A tyrosine on a β-strand marks this site on the AtuA-like ferredoxin-fold domain-containing protein, where aliphatic side chains lie among asparagines and charged residues. Every structure and binding effect described here is computed, and none has been measured.

The target sequence is: MGATLRVADIAHGRSGDKGDICNVGIVAYDRAGYELLCRELTEEKVAAHFGDLVRGAVTRYELPGIISLNFVLTGALDGGGTQSLRSDHLGKTMYAWLLRMELPDDPGVTRYPSGPEAEVRA

The starting design, a 92-residue helical minibinder, is: DRLEGLRLLLAAEVFDFIDLVAEFIRVFTSPEARKKAEKYLKKLFKEVNKVEPNEKSQKKLIKKVQKLRKELEEEYEEFEEEYDDDDDDDDD

This is the structural model for those sequences.
């Protein structure tokens, strides 16, 4: 078990929300990373990773021309019903949750030194 | 790198468009709205699949995405007129 490979090592992230819908964009640094993300970030795995934060569906959109994925999450951040607005802050940070997701080691990908939080917030 | 910065800008434009499509479906829950949204996503994906990793192609795609956004905003207005605001004219 060398250093654990995470989505953050091979992609930028960004998120935003409107109501109970959250959008998490993932922009790979290169094509090899994008191909690994396509294999590993299935809708089912992403839904499992978010767990209770997403009560609805996870829909993945593939954008190969810009080596990116976009996840639309419905019923997002609805953790207490009447307090779902609490989730506005979490909606802006949902990308960070996804970026922490672990990936199988893959010697064909390049790990990048840039931190996901710095790039996304700028 | 200018090209990487441009790709991130393009990605942001594309992601913002997908947000607008999601909002459109959220507000208008009819089969007609869903079908329209799917058509716009199809148009977006067709354009994204053509993009090449160079400045000219990416700038051109940014403009195309902005045009699609304007078209969807017009659809949004038309749907609002049919389902929300026009029904209040009966107060006369």
């Amino acid at each position: 078990m060398g250093a654990t490979l995470r989505v953050a090592d091979i992609a930028h992230g960004r998120s935003g929300d409107k109501g109970d819908i959250c959008n998490v964009g993932i922009v790979a640094y290169d094509r090899a990373g994008y191909e690994l993300l396509c294999r590993e970030l299935t809708e089912e795995k992403v839904a499992a990773h978010f767990g209770d934060l997403v009560r609805g569906a996870v829909t993945r959109y593939e954008l190969p021309g810009i080596i990116s994925l976009n996840f639309v999450l419905t019923g997002a951040l609805d953790g207490g019903g009447t307090q779902s607005l609490r989730s506005d802050h979490l909606g802006k940070t949902m990308y960070a949750w996804l970026l922490r997701m672990e990936l199988p080691d893959d010697p064909g990908v390049t790990r990048y030194p840039s931190g996901p939080e710095a790039e996304v917030r700028a | 790198d200018r090209l990487e910065g441009l790709r991130l800008l393009l990605a942001a434009e594309v992601f913002d468009f997908i947000d607008l499509v999601a909002e459109f479906i959220r507000v208008f829950t009819s089969p007609e709205a869903r079908k329209k949204a799917e058509k716009y996503l199809k148009k977006l994906f067709k354009e994204v699949n053509k993009v090449e990793p160079n400045e000219k192609s990416q700038k051109k795609l940014i403009k195309k995405v902005q045009k699609l956004r304007k078209e969807l905003e017009e659809e949004y207005e038309e749907f609002e007129e049919e389902y929300d605001d026009d029904d209040d004219d009966d107060d006369d």

The binder's first helix lies across the target's strands, with L8 against target H12 and V27, F15 in the middle, and I18 against that tyrosine, target Y61. Its second helix covers target Y61, L63 and G65. Below, residues belong to the binder unless labelled as the target's, and each round starts from, and is compared with, the best design so far.

Round 1 pairs L44→F in helix 2 with S57→A in helix 3, and the design ranks worse. Neither position holds a steady contact with the target, before or after. F15 loses touch with target L63, which may reflect an indirect shift, but the contacts offer no direct explanation.

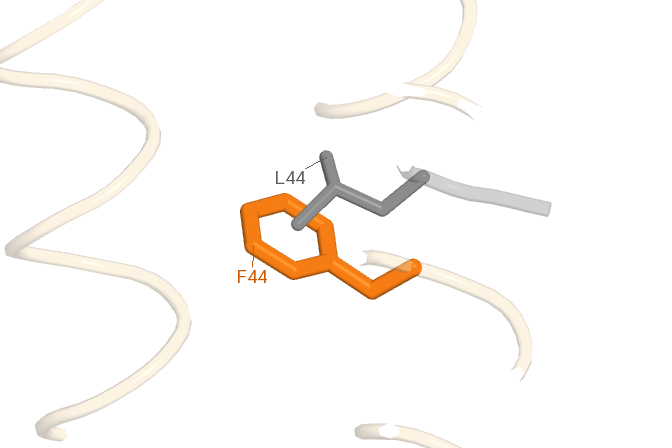
L44→F, with the old side chain gray and the new one orange; target residues, blue in close-ups, are too distant to appear here. Only one of the repeated predictions is pictured each time, with dashes for its possible hydrogen bonds; a bond that most other predictions lack is treated as absent in the text.

Round 2 tries L10→V and A12→P, both in helix 1, and ranks far worse. Beforehand, L10 rests on target I66 and A12 grazes target R14; afterwards, the binder cannot be placed reliably. Proline lacks the backbone hydrogen a helix needs, making it the likelier culprit, although the pair is not separated.

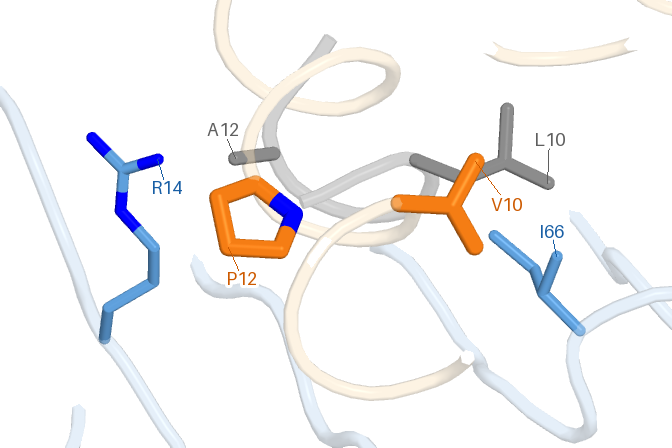
L10→V and A12→P with target R14 and I66.

In round 3, I18→R alone ranks far worse. The isoleucine fits against target Y61 and N70, whereas the arginine version has no dependable modelled complex. A long, charged side chain probably cannot be accommodated where a compact hydrocarbon meets the aromatic ring.

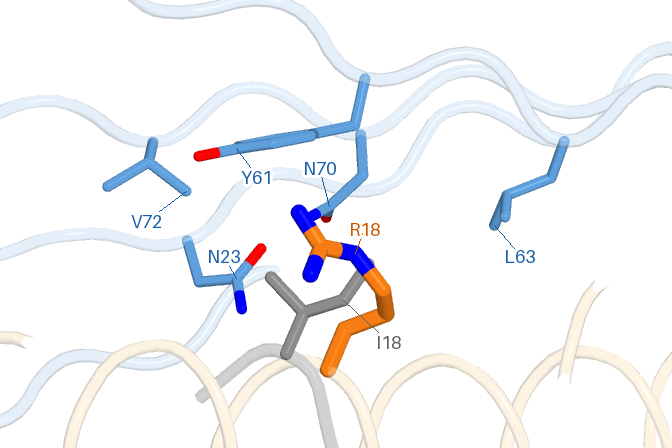
I18→R among target N23, Y61, L63, N70 and V72.

Round 4 makes D19→G in helix 1, and the design ranks better. The aspartate sits against target N23; glycine only brushes target K18 and N23, and the backbone of F15 gains a hydrogen bond to that asparagine. Glycine usually costs helix stability, but here removing a side chain may let the helix settle closer. G19 is carried forward.

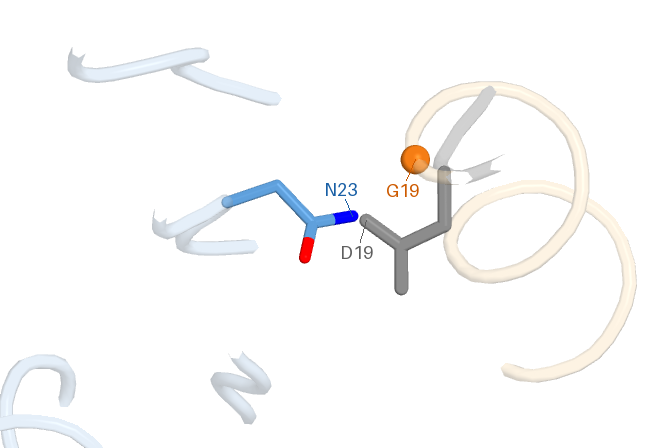
D19→G beside target N23.

With L10→K and L41→Q, round 5 ranks worse. K10 still leans on target I66, and Q41 keeps the leucine's contact with target Y61 while adding a hydrogen bond to it. Both mutations put polar groups where leucines were, and a new hydrogen bond need not repay the cost of taking such groups out of water.

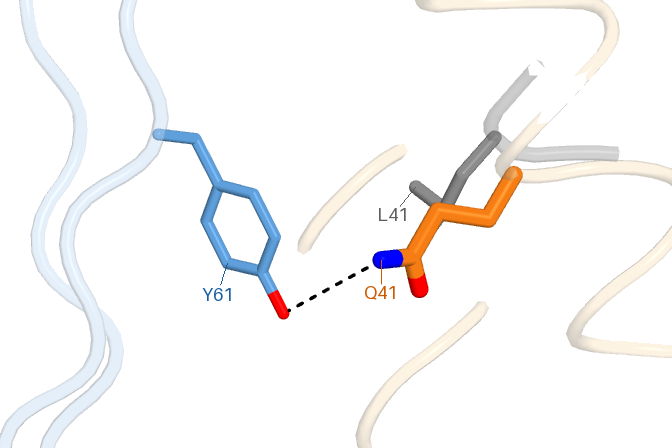
L41→Q beside target Y61.

Round 6 combines R7→F with F45→D and ranks worse. F7 lies against target V27, I66 and I67, but cannot make arginine's hydrogen bond to the backbone of target A28. D45 gives up the ring's contacts with target Y61 and L63 and just reaches target E62, another acid. Either loss could matter.

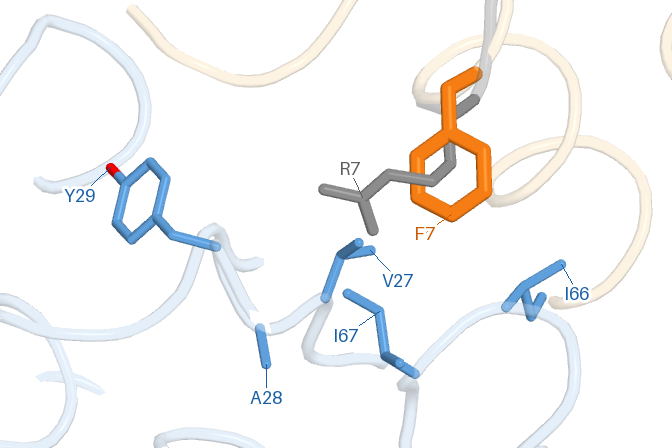
R7→F with target V27, A28, Y29, I66 and I67.

R7→K and V48→W, in round 7, leave the design ranking far worse. R7 had bonded to the target backbone, and V48 had nestled against target L63, G65 and I66. No trustworthy arrangement emerges for the mutant, so crowding by the bulky tryptophan is only a plausible guess.

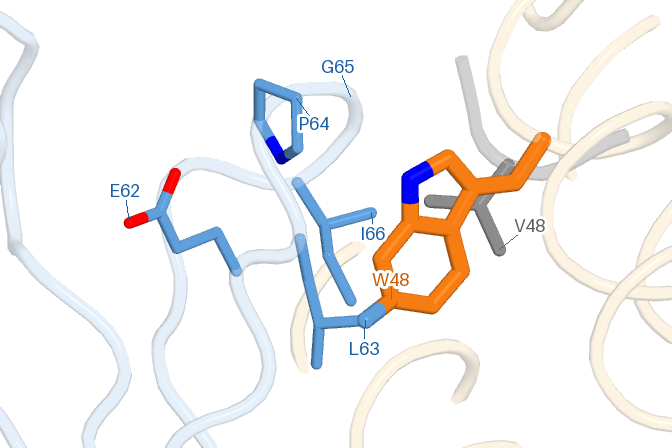
V48→W along target residues E62 to I66.

Round 8 reverses a charge in helix 1 with R26→D and ranks about the same. A salt bridge to target D20 becomes a close pairing of like charges, while contact with target I21 persists. Water may screen the charges at this end of the interface. The best design so far keeps R26.

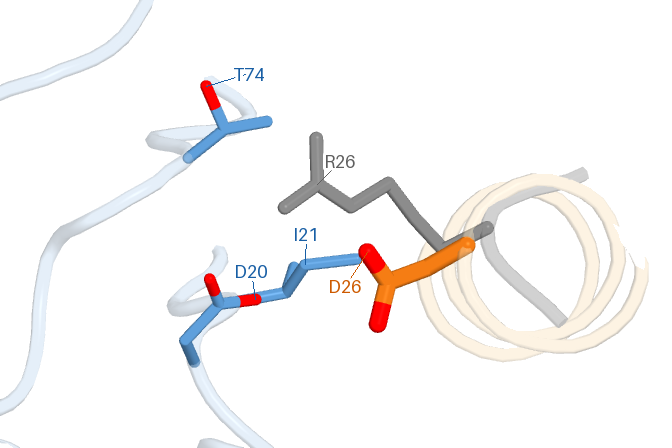
R26→D near target D20, I21 and T74.

In round 9, F45→G ranks worse. The phenylalanine covers target Y61 and L63, and glycine makes no lasting contact. This single mutation suggests that the ring's hydrophobic coverage is useful, in keeping with the aspartate in round 6, though glycine may also loosen helix 2.

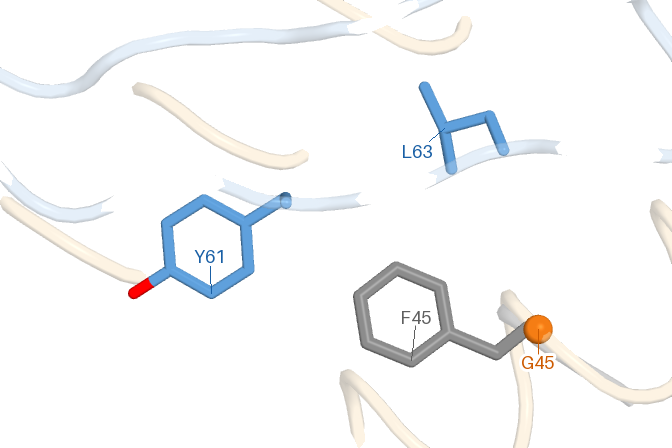
F45→G with target Y61 and L63.

Round 10 brings V14→I and A22→K to helix 1, and the result ranks worse. I14 keeps valine's contact with target L63 but loses target I66, while K22 meets target I21 and V72 just as alanine does. The salt bridge from D16 to target R14 also disappears. The larger side chains may nudge the helix out of place, and lysine's charge is a poor match for its aliphatic neighbours.

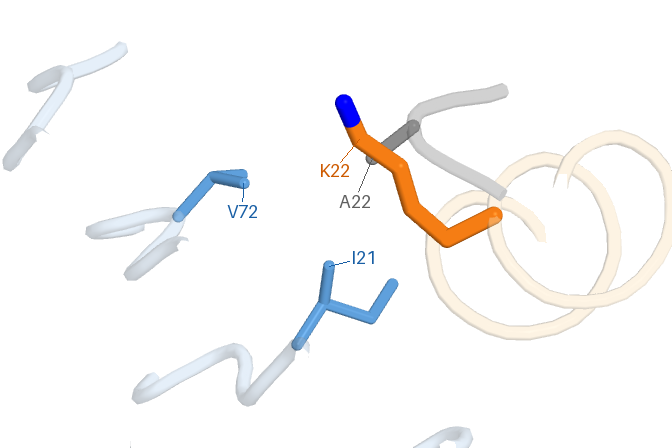
A22→K beside target I21 and V72.

Round 11 introduces L8→S and V48→S and ranks far worse. S8 no longer reaches target H12 and V27, and S48 only skims the stretch around target L63 and G65 where valine was seated. Small polar side chains appear to leave both patches uncovered, though their shares of the damage are unknown.

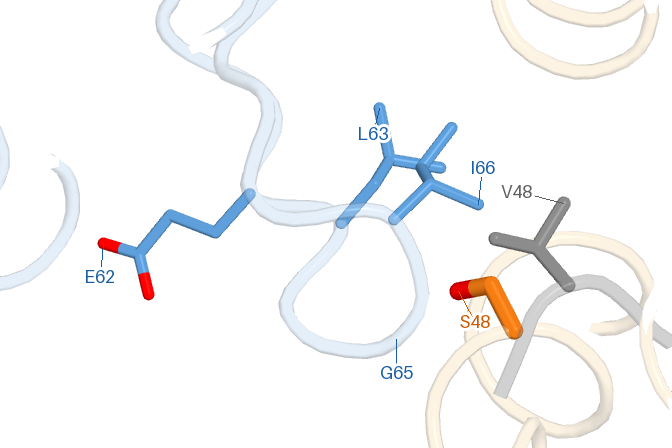
V48→S with target E62, L63, G65 and I66.

The design from round 12, carrying L8→R and E75→D, ranks far worse. Arginine keeps none of leucine's hold on target H12 and V27. Position 75, in helix 3, has no stable target contact with either acid, so suspicion falls mainly on position 8, where length seems no substitute for a nonpolar fit.

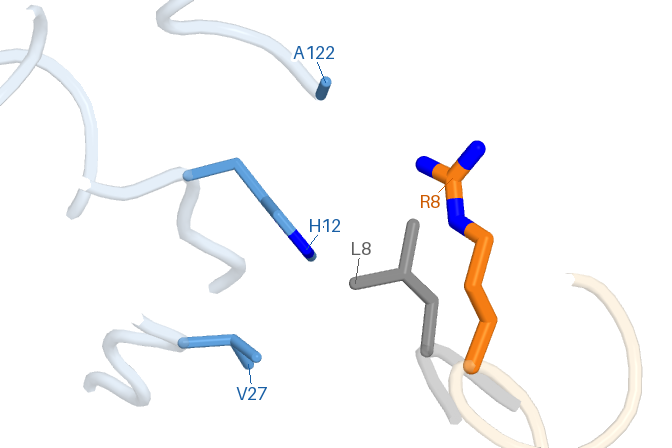
L8→R with target H12, V27 and A122.

Round 13 tests I18→T with V51→D, and it ranks far worse. T18 still meets target Y61 and N70 and adds a hydrogen bond to the latter, but D51, in the loop after helix 2, lets go of target G65. F15 also parts from target L63 and S68. As in round 5, an added hydrogen bond apparently fails to offset lost hydrophobic surface.

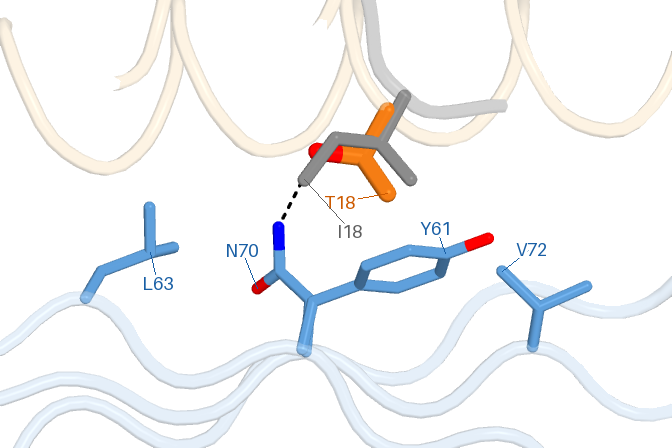
I18→T among target Y61, L63, N70 and V72.

For L8→T and N49→Y, in round 14, the ranking is far worse. Threonine retains target H12 but not target V27, and Y49 loses asparagine's faint contact with target P64 and G65. Hydrogen bonds from E4 to target H12 and from R7 to target A28 vanish too. One reading is that L8 helps seat this whole end of helix 1.

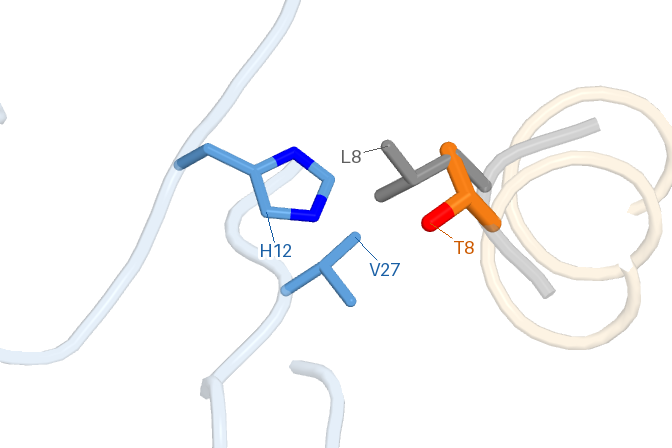
L8→T beside target H12 and V27.

Round 15 joins R7→K to F15→M and ranks worse. Lysine preserves the hydrogen bond to the backbone of target A28. Methionine stays on target N70 but shifts toward target R14, S15 and N23, leaving the ring's other partners, target G25, V27, L63 and S68. A flexible chain probably covers these strands less well than a flat ring. Because K7 permits a modelled complex here, tryptophan also becomes the stronger suspect in round 7.

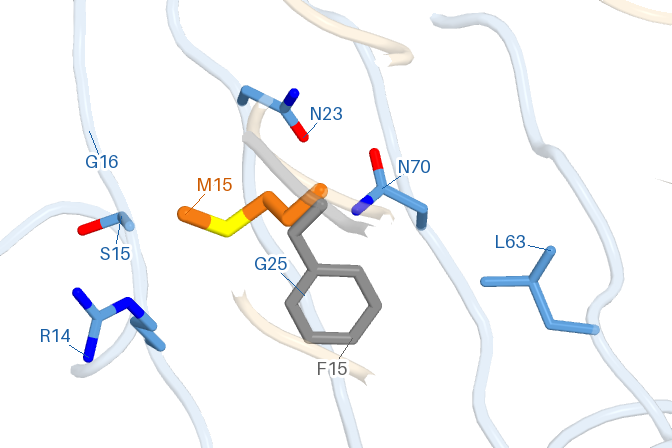
F15→M with target R14, S15, N23, G25, L63 and N70.

Round 16 pairs V48→M with Q58→F, and the design ranks better. M48 holds target L63 and I66, though no longer target G65. F58 reaches from helix 3 to target I66, where glutamine made no steady contact, and R7 now leans on that isoleucine as well. Enclosing this hydrophobic loop residue more fully may explain the gain, but neither mutation can be credited alone. Both are carried forward.

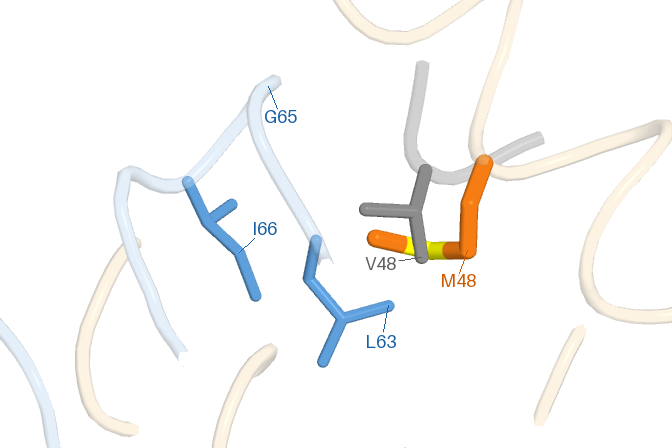
V48→M with target L63, G65 and I66.

In round 17, E4→R with E13→A ranks worse. E4 by now only grazes target H12, and R4 forms a salt bridge with target E117; position 13 has no regular partner either way. Meanwhile R7 loses its hydrogen bonds to the backbone of target A28 and I66, which may be worth more than the new charge pair.

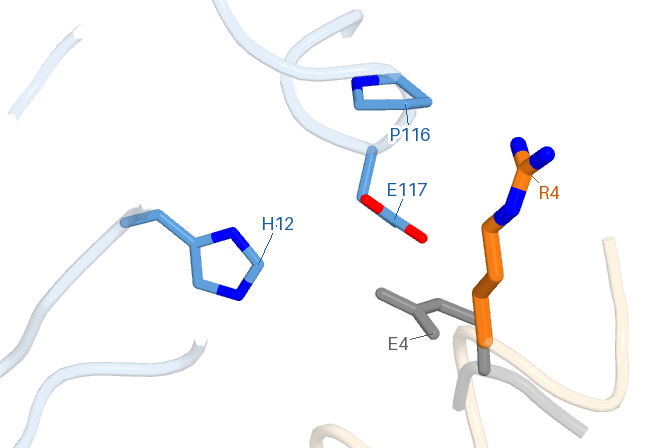
E4→R near target H12, P116 and E117.

Q66→R, in round 18, leaves the ranking essentially unchanged. Neither side chain at this helix 3 position engages the target, and no other contact changes, as expected for a residue outside the interface. The binder keeps Q66.

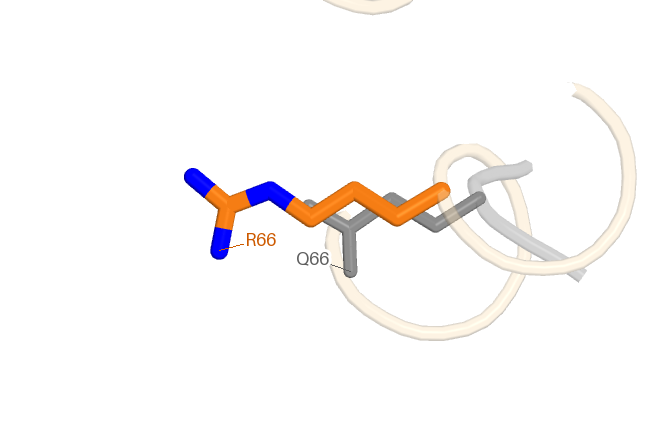
The binder's Q66→R, with no target residue near enough to draw.

Round 19 combines L8→Q and L10→K and ranks far worse. Q8 touches target H12 but loses target V27, while K10 comes away from target I66, and R7 loses its hydrogen bond to that residue's backbone. Polar replacements again seem to uncover nonpolar target surface that the leucines had shielded.

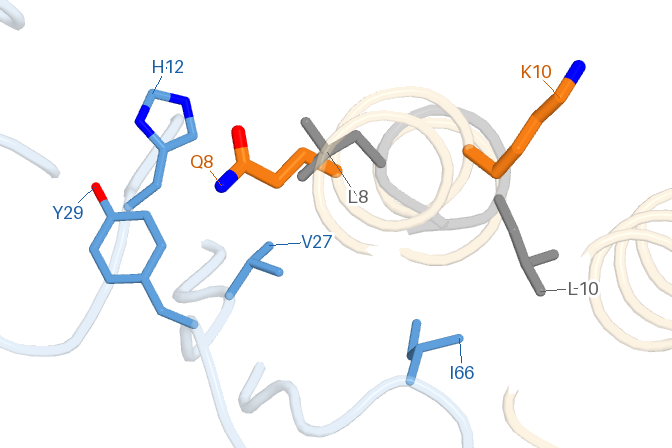
L8→Q and L10→K with target H12, V27, Y29 and I66.

The best design overall comes from round 16 and carries D19→G, V48→M and Q58→F. It ranks far better than the start, and its interface is predicted with confidence. Its sequence is: DRLEGLRLLLAAEVFDFIGLVAEFIRVFTSPEARKKAEKYLKKLFKEMNKVEPNEKSFKKLIKKVQKLRKELEEEYEEFEEEYDDDDDDDDD

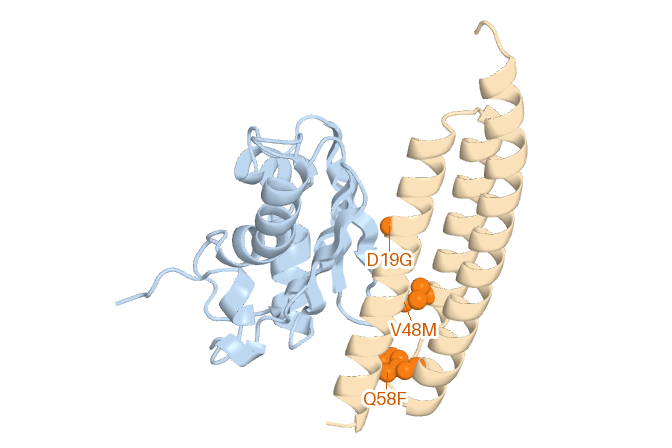
The whole final complex, with the target pale blue, the binder pale orange and the side chains that differ from the start as orange spheres.

For this target, the predictions favor an unbroken first helix that lays hydrophobic side chains across the strands: leucine at position 8 for target H12 and V27, phenylalanine at 15 in the middle, and isoleucine at 18 for target Y61 and N70. Every design that replaces L8 loses its contact with target V27 and ranks far worse, although each carries a second mutation. Glycine is preferred to aspartate at 19, next to target N23. The polar contacts that accompany the best ranking include R7 bonding to the backbone of target A28 and I66, and D16 pairing with target R14, whereas the charge at 26 matters little.

Alongside that helix, the predictions favor nonpolar cover for target Y61, L63 and I66, supplied by L10, V14, L41, an aromatic ring at 45, and methionine at 48 together with phenylalanine at 58. They disfavor arginine at 18 and removal of the ring at 45. On the evidence of paired mutations, they also argue against proline within helix 1, tryptophan at 48, and exchanging hydrophobic contacts for polar ones, even when the exchange adds a hydrogen bond.